# Mutating a nanobody against aminomethyltransferase

The target is aminomethyltransferase, the T protein of the glycine cleavage system, from Solirubrobacterales; the sequence may cover just one domain.

Target sequence: MRAARAAGPAERLVPFVITGGGIARAGDPVVGGGEVTSGTHSPSLGVGIGMAYLPAGTARVGNRFEIDVRGRIRTAEVRTKPLYVRPEQPLA

Starting nanobody: EVQLVESGGGLVQAGGSLRLFCAASGFTVSSHYIAWLRQAPGKRREWVALIRPDGDTVYADSVKDRFTISRDNAKNTVSLQMNSLKPEDTAIYFCARWSTDEPPLWGQGTQVTVSS

Co-folded model of the target and the binder:
Amino acid sequence: MRAARAAGPAERLVPFVITGGGIARAGDPVVGGGEVTSGTHSPSLGVGIGMAYLPAGTARVGNRFEIDVRGRIRTAEVRTKPLYVRPEQPLA
Amino acid sequence: EVQLVESGGGLVQAGGSLRLFCAASGFTVSSHYIAWLRQAPGKRREWVALIRPDGDTVYADSVKDRFTISRDNAKNTVSLQMNSLKPEDTAIYFCARWSTDEPPLWGQGTQVTVSS
Repeated sequence: MRAARAAGPAERLVPFVITGGGIARAGDPVVGGGEVTSGTHSPSLGVGIGMAYLPAGTARVGNRFEIDVRGRIRTAEVRTKPLYVRPEQPLA
Repeated sequence: EVQLVESGGGLVQAGGSLRLFCAASGFTVSSHYIAWLRQAPGKRREWVALIRPDGDTVYADSVKDRFTISRDNAKNTVSLQMNSLKPEDTAIYFCARWSTDEPPLWGQGTQVTVSS
């Protein structure tokens, strides 16, 4: 595991999706505070997903945030579990 | 030609205020992410403030409630109002346009020095 940042009183660890394409990696900064702790592509969702520490005031489900992926902005959105635990069932 | 030019830097006493300006040419600031970053000697460049295309803003915790990023679409400028300045705010301040598909466009930077 990359150097994980312990959650302080002002930060929460949240799952996220990337809404505009791309993949974030552990250690990528969150604009305004926080950082990505894991990132991968979700074949079932068709987008990048991951976990990040965010300032607690911005850690609401549905909240938008930006990740600095080595000089490129990627827009992410806070989601709920079980985002990355199980494959989504397709609608039949 | 596409460029950003910063201005407004200088020397100021701790507790004072300063306003930085970022003038854009060749593109419209309201269509892009525009940010202020800063770099102190011997340190990494860090995010200070961001204004999104929709006008929403994001601040680093260290400057929240003291700095305000704002956009003037008529003048095609972005500014950073810096209040309650501290010696640790001393840095070169850069205006930047950020995108999803291209490297950032940087201004030349403007020095802010806060003396105790």

The site combines strand residues of the target, including Glu66, Asp68, Arg72, Ile73 and Arg74, with its loop residues Val31 and Gly71. Numbering runs sequentially along each chain, without an antibody scheme.

All structures and changes in binding here are predicted, not measured. Each step mutates the parent sequence, meaning the best nanobody so far.

## Step 1: Arg52 to Lys, Asp54 to Val, Pro103 to Gln

In CDR2, Arg52 forms a salt bridge with target Glu66, and Asp54 forms one with target Arg64. In CDR3, Pro103 rests against target Arg72. What happens when all three change?

Prediction: Predicted affinity falls sharply, and the nanobody has no reliable placement. Valine cannot keep the salt bridge, which may matter, but the three effects cannot be separated.

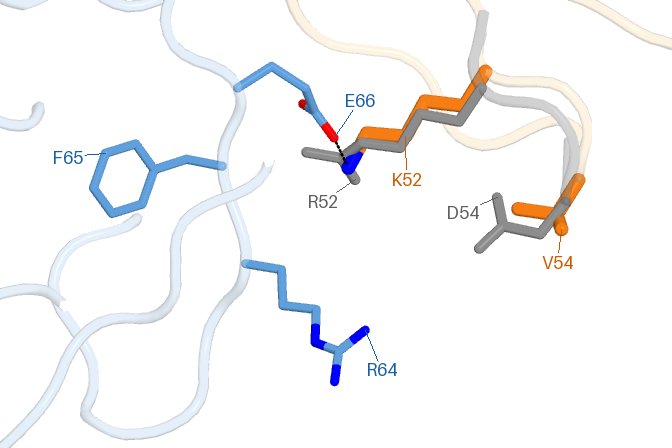
Arg52 to Lys and Asp54 to Val near target Arg64 and Glu66, with old side chains gray, new ones orange and target residues blue. Dashes in these pictures mark polar contacts in a single prediction; a bond that most other predictions lack is treated as absent in the text.

## Step 2: Asp54 to Glu, Tyr59 to Asn, Ser99 to Val

Asp54 pairs with target Arg64, Tyr59 in CDR2 grazes target Gly32, and Ser99 in CDR3 shares a backbone hydrogen bond with target Ile73. How does this combination fare?

Prediction: Predicted affinity is about the same, so the parent sequence stays. Glu54 keeps the salt bridge and Asn59 the light touch, while Val99 has no steady contact. Binder Tyr33 gains hydrogen bonds to target Arg64 and Glu66, perhaps offsetting contacts lost along CDR3.

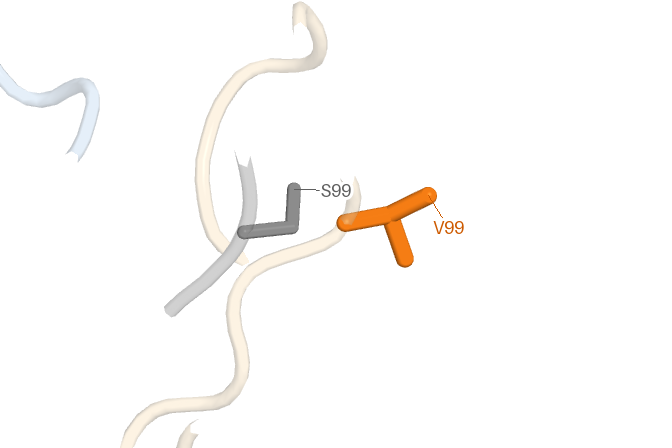
Ser99 to Val, with no target residue close enough to be drawn.

## Step 3: Ser99 to His

Ser99 holds target Ile73 through its backbone. Does a larger side chain matter?

Prediction: Predicted affinity is essentially unchanged, and the mutation is not kept. His99 makes the same bond, probably because it needs only main-chain atoms.

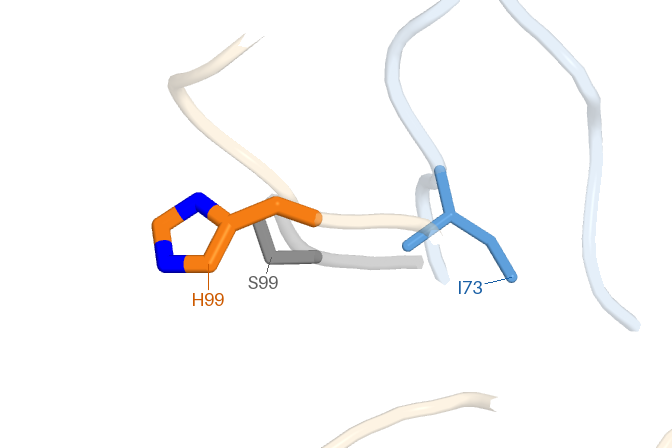
Ser99 to His beside target Ile73.

## Step 4: Trp98 to Tyr

Trp98 in CDR3 lies against target Asp68, Gly71 and Ile73. What does a smaller aromatic ring do?

Prediction: Predicted affinity rises, and Tyr98 joins the parent sequence. It keeps Gly71 and Ile73 but gives up packing on Asp68, while binder Asp61, in the framework, now meets target Pro55. The smaller ring may fit more easily, though the contacts alone do not explain the gain.

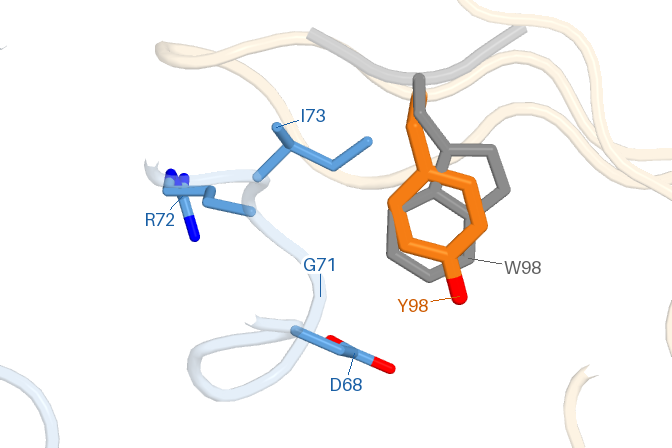
Trp98 to Tyr among target Asp68, Gly71, Arg72 and Ile73.

## Step 5: Arg52 to Glu

Arg52 pairs with target Glu66 but also sits near the positive target Arg64. What follows from reversing its charge?

Prediction: Predicted affinity is far lower, with no dependable model of the complex. Glutamate probably replaces attraction to Glu66 with repulsion, outweighing any benefit near Arg64.

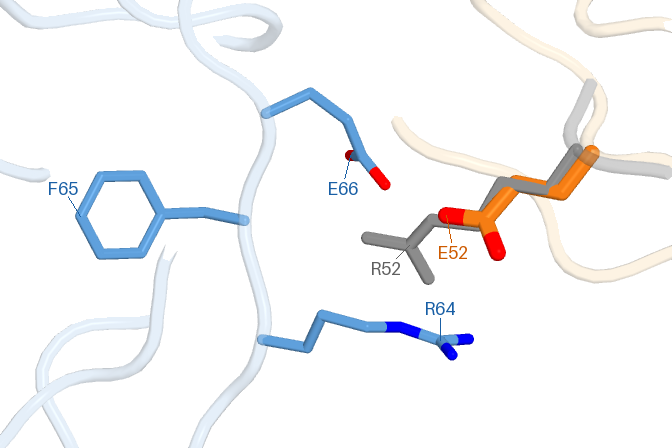
Arg52 to Glu, laid onto the parent's pose, near target Arg64 and Glu66.

## Step 6: Pro104 to His

Pro104 in CDR3 sits against target Gly71. How does histidine do there?

Prediction: Predicted affinity falls steeply, and the binding position becomes uncertain. Glycine lets a partner come close to the target's backbone, so the bulkier histidine may lack room.

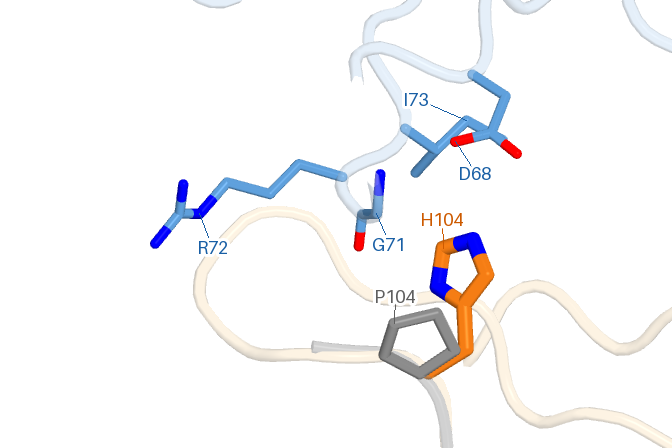
Pro104 to His near target Asp68, Gly71, Arg72 and Ile73.

## Step 7: Tyr98 to Leu

Tyr98 covers target Gly71 and Ile73. What if its ring becomes a branched hydrocarbon?

Prediction: Predicted affinity is lower. Leu98 retains Ile73 but loses Gly71, suggesting that a flat ring spans the two better.

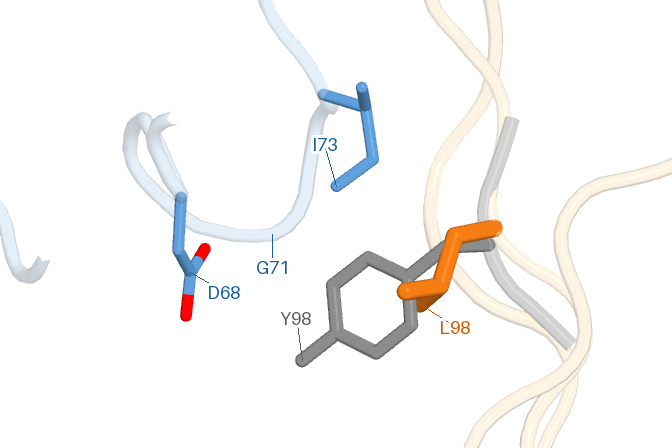
Tyr98 to Leu near target Asp68, Gly71 and Ile73.

## Step 8: Leu50 to Thr

Leu50 in CDR2 nestles against target Val31, Glu66 and Ile73. What is the effect of a shorter, polar residue?

Prediction: There is a large fall in predicted affinity, and no trustworthy pose emerges. Threonine probably leaves a gap and puts a hydroxyl against the nonpolar Val31 and Ile73.

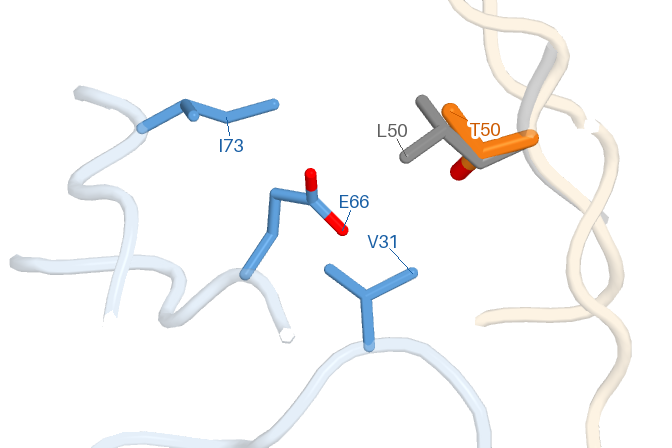
Leu50 to Thr, laid onto the parent's pose, near target Val31, Glu66 and Ile73.

## Step 9: Ser99 to Phe, Thr100 to Tyr, Pro103 to Glu

Ser99 and Thr100 use their backbones to hydrogen-bond with target Ile73 and Arg74, respectively, while Pro103 brushes target Gly71 and Arg72. What do two rings and an acid bring to CDR3?

Prediction: Predicted affinity falls. Tyr100 reaches target Gly20 and Gly21, and binder Glu103 and Asp101 form salt bridges with target Arg72 and Arg74, respectively. However, both original backbone bonds disappear, as does binder Tyr98's contact with target Gly71. Those losses may outweigh the gains, though no single mutation can be blamed.

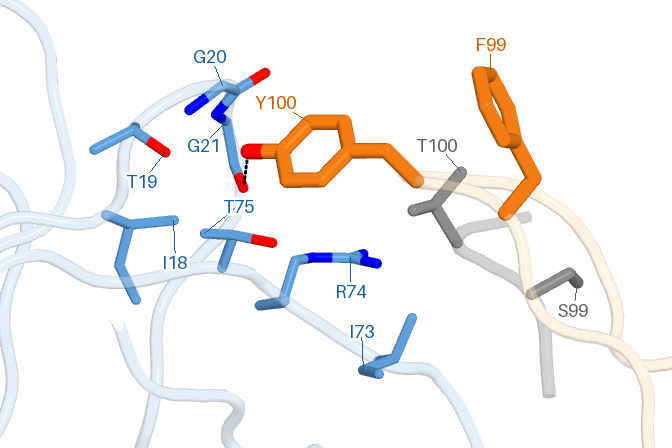
Thr100 to Tyr and Ser99 to Phe near target Gly20, Gly21, Ile73 and Arg74.

## Step 10: Thr100 to Trp

Thr100 makes a backbone hydrogen bond to target Arg74. What does a large ring do here on its own?

Prediction: The variant has lower predicted affinity. Trp100 keeps the bond, packs against target Gly21 and Arg74, and hydrogen-bonds to the backbone of target Gly20 and Gly21. Binder Asp61 leaves target Pro55, so the bulk may shift the nanobody, but the contacts offer no clear explanation.

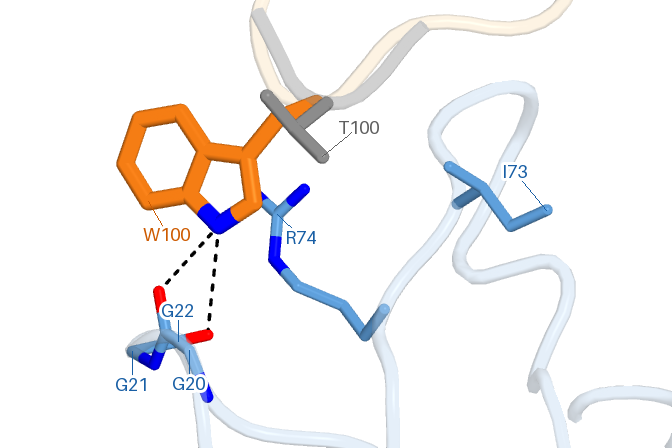
Thr100 to Trp near target Gly20, Gly21 and Arg74.

## Step 11: Arg52 to Lys

Arg52 bridges to target Glu66, with the like-charged target Arg64 close by. How does lysine alone compare?

Prediction: Predicted affinity is higher, and Lys52 is carried forward. It keeps the salt bridge without the close approach to Arg64, probably easing repulsion. Binder Tyr33 and Leu50 lose their packing on Glu66, but framework Trp47 gains target Pro29 and Ile73, and binder Asp61 makes a backbone bond with target Gly32. The loss in step 1 therefore seems to involve the accompanying mutations.

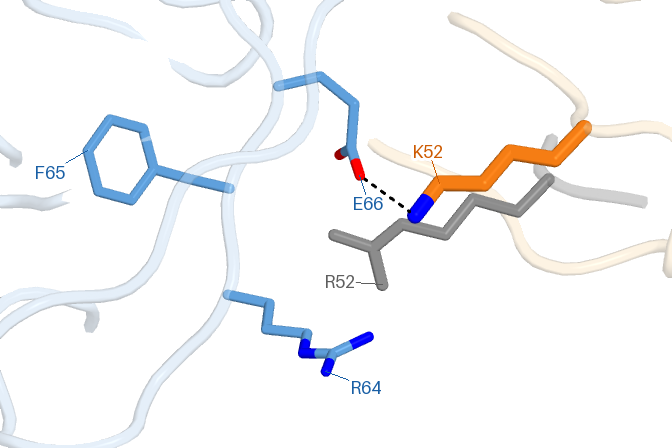
Arg52 to Lys near target Arg64 and Glu66.

## Step 12: Tyr59 to His, Glu102 to Arg, Pro104 to Ala

Tyr59 skims target Gly32, Glu102 in CDR3 skims target Gly71 and Arg72, and Pro104 presses against Gly71. What do these mutations do together?

Prediction: Predicted affinity rises, and all three enter the parent sequence. His59 and Arg102 remain marginal contacts. Ala104 still packs on Gly71 and adds a backbone hydrogen bond to it, while binder Tyr98 gains packing on Arg72. Alanine is small and has the backbone NH that proline lacks, a plausible explanation, although it is not tested alone.

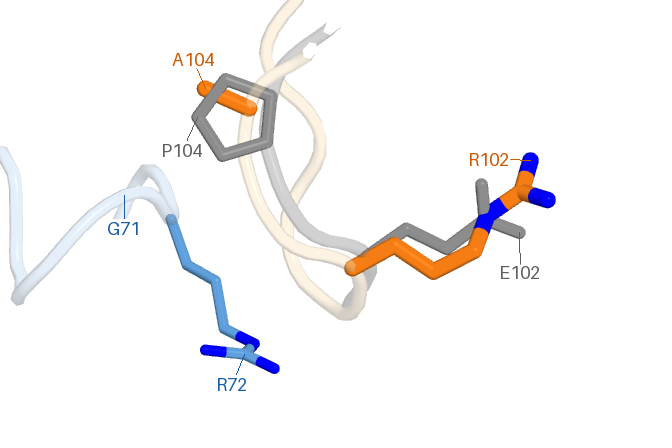
Pro104 to Ala and Glu102 to Arg near target Gly71 and Arg72.

## Step 13: Thr100 to Gly

Thr100 bonds to target Arg74 through its main chain. Does its side chain matter?

Prediction: Predicted affinity is much lower, and the complex cannot be modelled with confidence. Glycine could make the same bond, so its flexibility may instead unsettle CDR3.

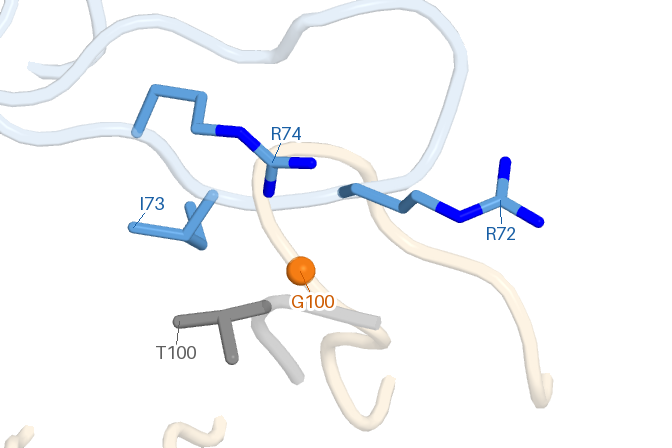
Thr100 to Gly, laid onto the parent's pose, near target Arg72, Ile73 and Arg74.

## Step 14: Tyr98 to Arg, Arg102 to Glu, Pro103 to Asp

Tyr98 now hydrogen-bonds to target Asp68 and packs against it and target Gly71, Arg72 and Ile73. Arg102 lightly touches Gly71 and Arg72, and Pro103 leans on Arg72. How does this new arrangement of charges fare?

Prediction: Predicted affinity falls a long way, leaving no credible pose. The charges look complementary to Asp68 and Arg72, but may not compensate for losing the ring's packing. Individual effects remain unresolved.

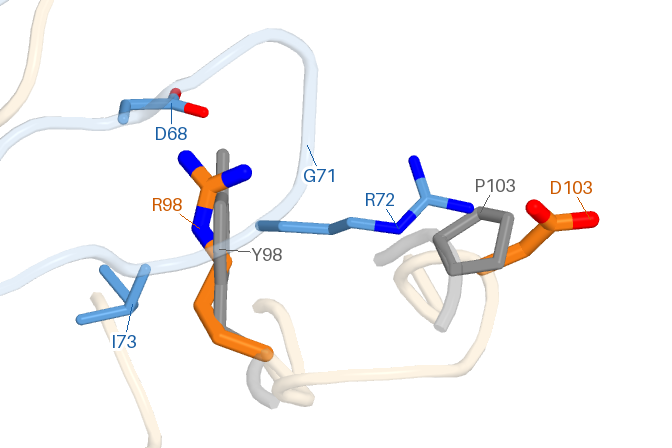
Tyr98 to Arg and Pro103 to Asp near target Asp68, Gly71, Arg72 and Ile73.

## Step 15: Tyr33 to Asn

Tyr33 in CDR1 rests on target Ile73. What changes with a small amide?

Prediction: Predicted affinity is lower. Asn33 still touches Ile73, so no lost contact explains the result, but a small polar group probably covers isoleucine less well than a ring.

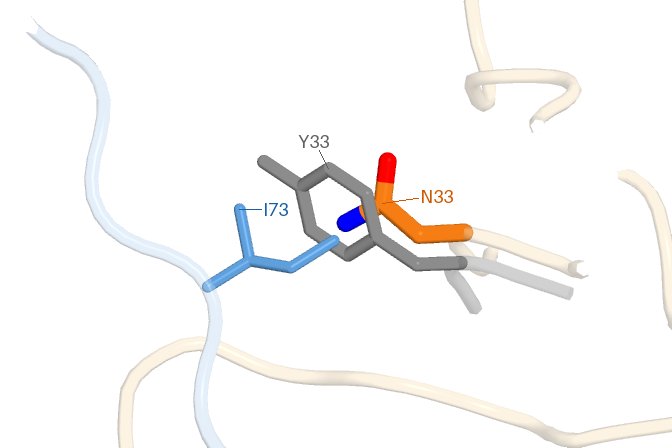
Tyr33 to Asn beside target Ile73.

## Step 16: Lys52 to Arg, His59 to Tyr, Tyr98 to Trp

Lys52 pairs with target Glu66, His59 grazes target Gly32, and Tyr98 hydrogen-bonds to target Asp68 while covering target Gly71 to Ile73. What happens when the starting residues return?

Prediction: Predicted affinity falls markedly. Arg52 again approaches target Arg64, and Trp98 keeps the packing but lacks the hydrogen bond. Binder Trp47 loses Ile73, although binder Asp54 regains its salt bridge to Arg64. The result agrees with the single mutations in steps 4 and 11 and says little about position 59.

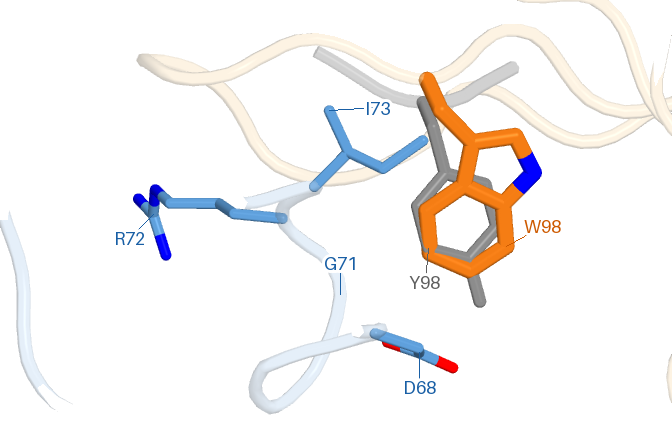
Tyr98 to Trp among target Asp68, Gly71, Arg72 and Ile73.

## Step 17: Ser99 to Ile, Asp101 to Asn, Arg102 to Ser

Ser99 shares a backbone bond with target Ile73. Asp101 brushes target Arg72 and Arg74, and Arg102 brushes target Gly71 and Arg72. How does CDR3 respond to these uncharged replacements?

Prediction: Predicted affinity is far lower, with no convincing placement. These side chains make little contact, so a change in loop shape is possible, but the cause is unclear.

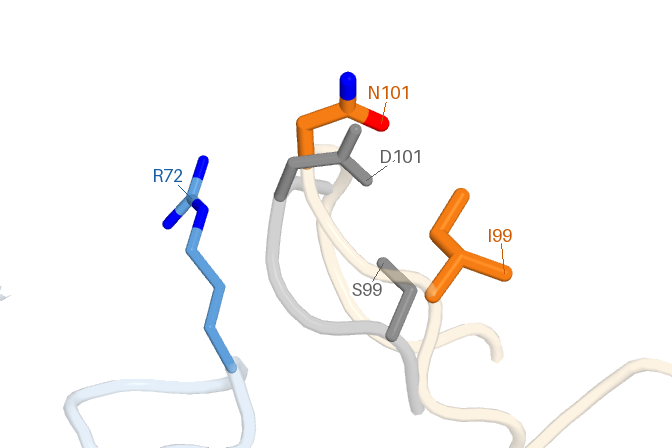
Asp101 to Asn and Ser99 to Ile, laid onto the parent's pose, near target Arg72.

## The resulting nanobody

The best design comes from step 12 and carries Lys52, His59, Tyr98, Arg102 and Ala104. Its predicted affinity is much higher than the starting nanobody's, and its modelled interface is moderately confident.

Final sequence: EVQLVESGGGLVQAGGSLRLFCAASGFTVSSHYIAWLRQAPGKRREWVALIKPDGDTVHADSVKDRFTISRDNAKNTVSLQMNSLKPEDTAIYFCARYSTDRPALWGQGTQVTVSS

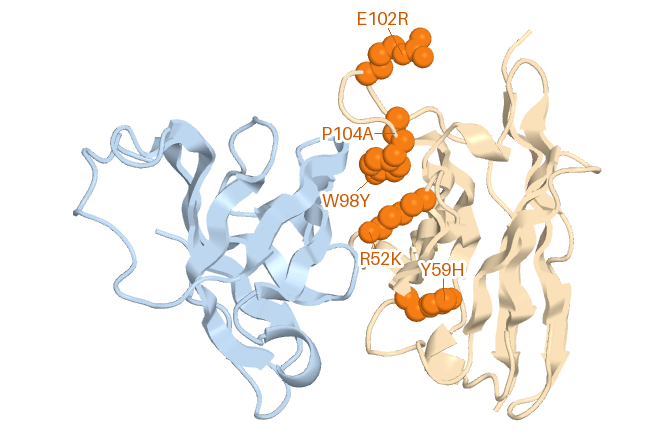
The final complex, with the target pale blue, the binder pale orange and side chains that differ from the start as orange spheres.

## What this target wants from a binder

The predictions favor nonpolar cover for target Val31 and Ile73, supplied by binder Tyr33, Trp47, Leu50 and Val58, though Trp47 and Val58 are never varied. At binder position 52 they favor lysine, which pairs with target Glu66 without crowding target Arg64. At position 98, tyrosine does best, spanning target Gly71 to Ile73 and, in the final model, hydrogen-bonding to target Asp68.

They also favor a CDR3 whose backbone bonds to target Gly71, Ile73 and Arg74 through binder positions 104, 99 and 100. Serine or histidine suits 99, threonine suits 100, and a small residue appears to suit 104.

The predictions argue against an acid at binder position 52, small polar residues at 33 or 50, leucine at 98, glycine or large rings at 100, and histidine at 104. Extra contacts do not by themselves raise predicted affinity, so the existing packing and backbone bonds are worth preserving first.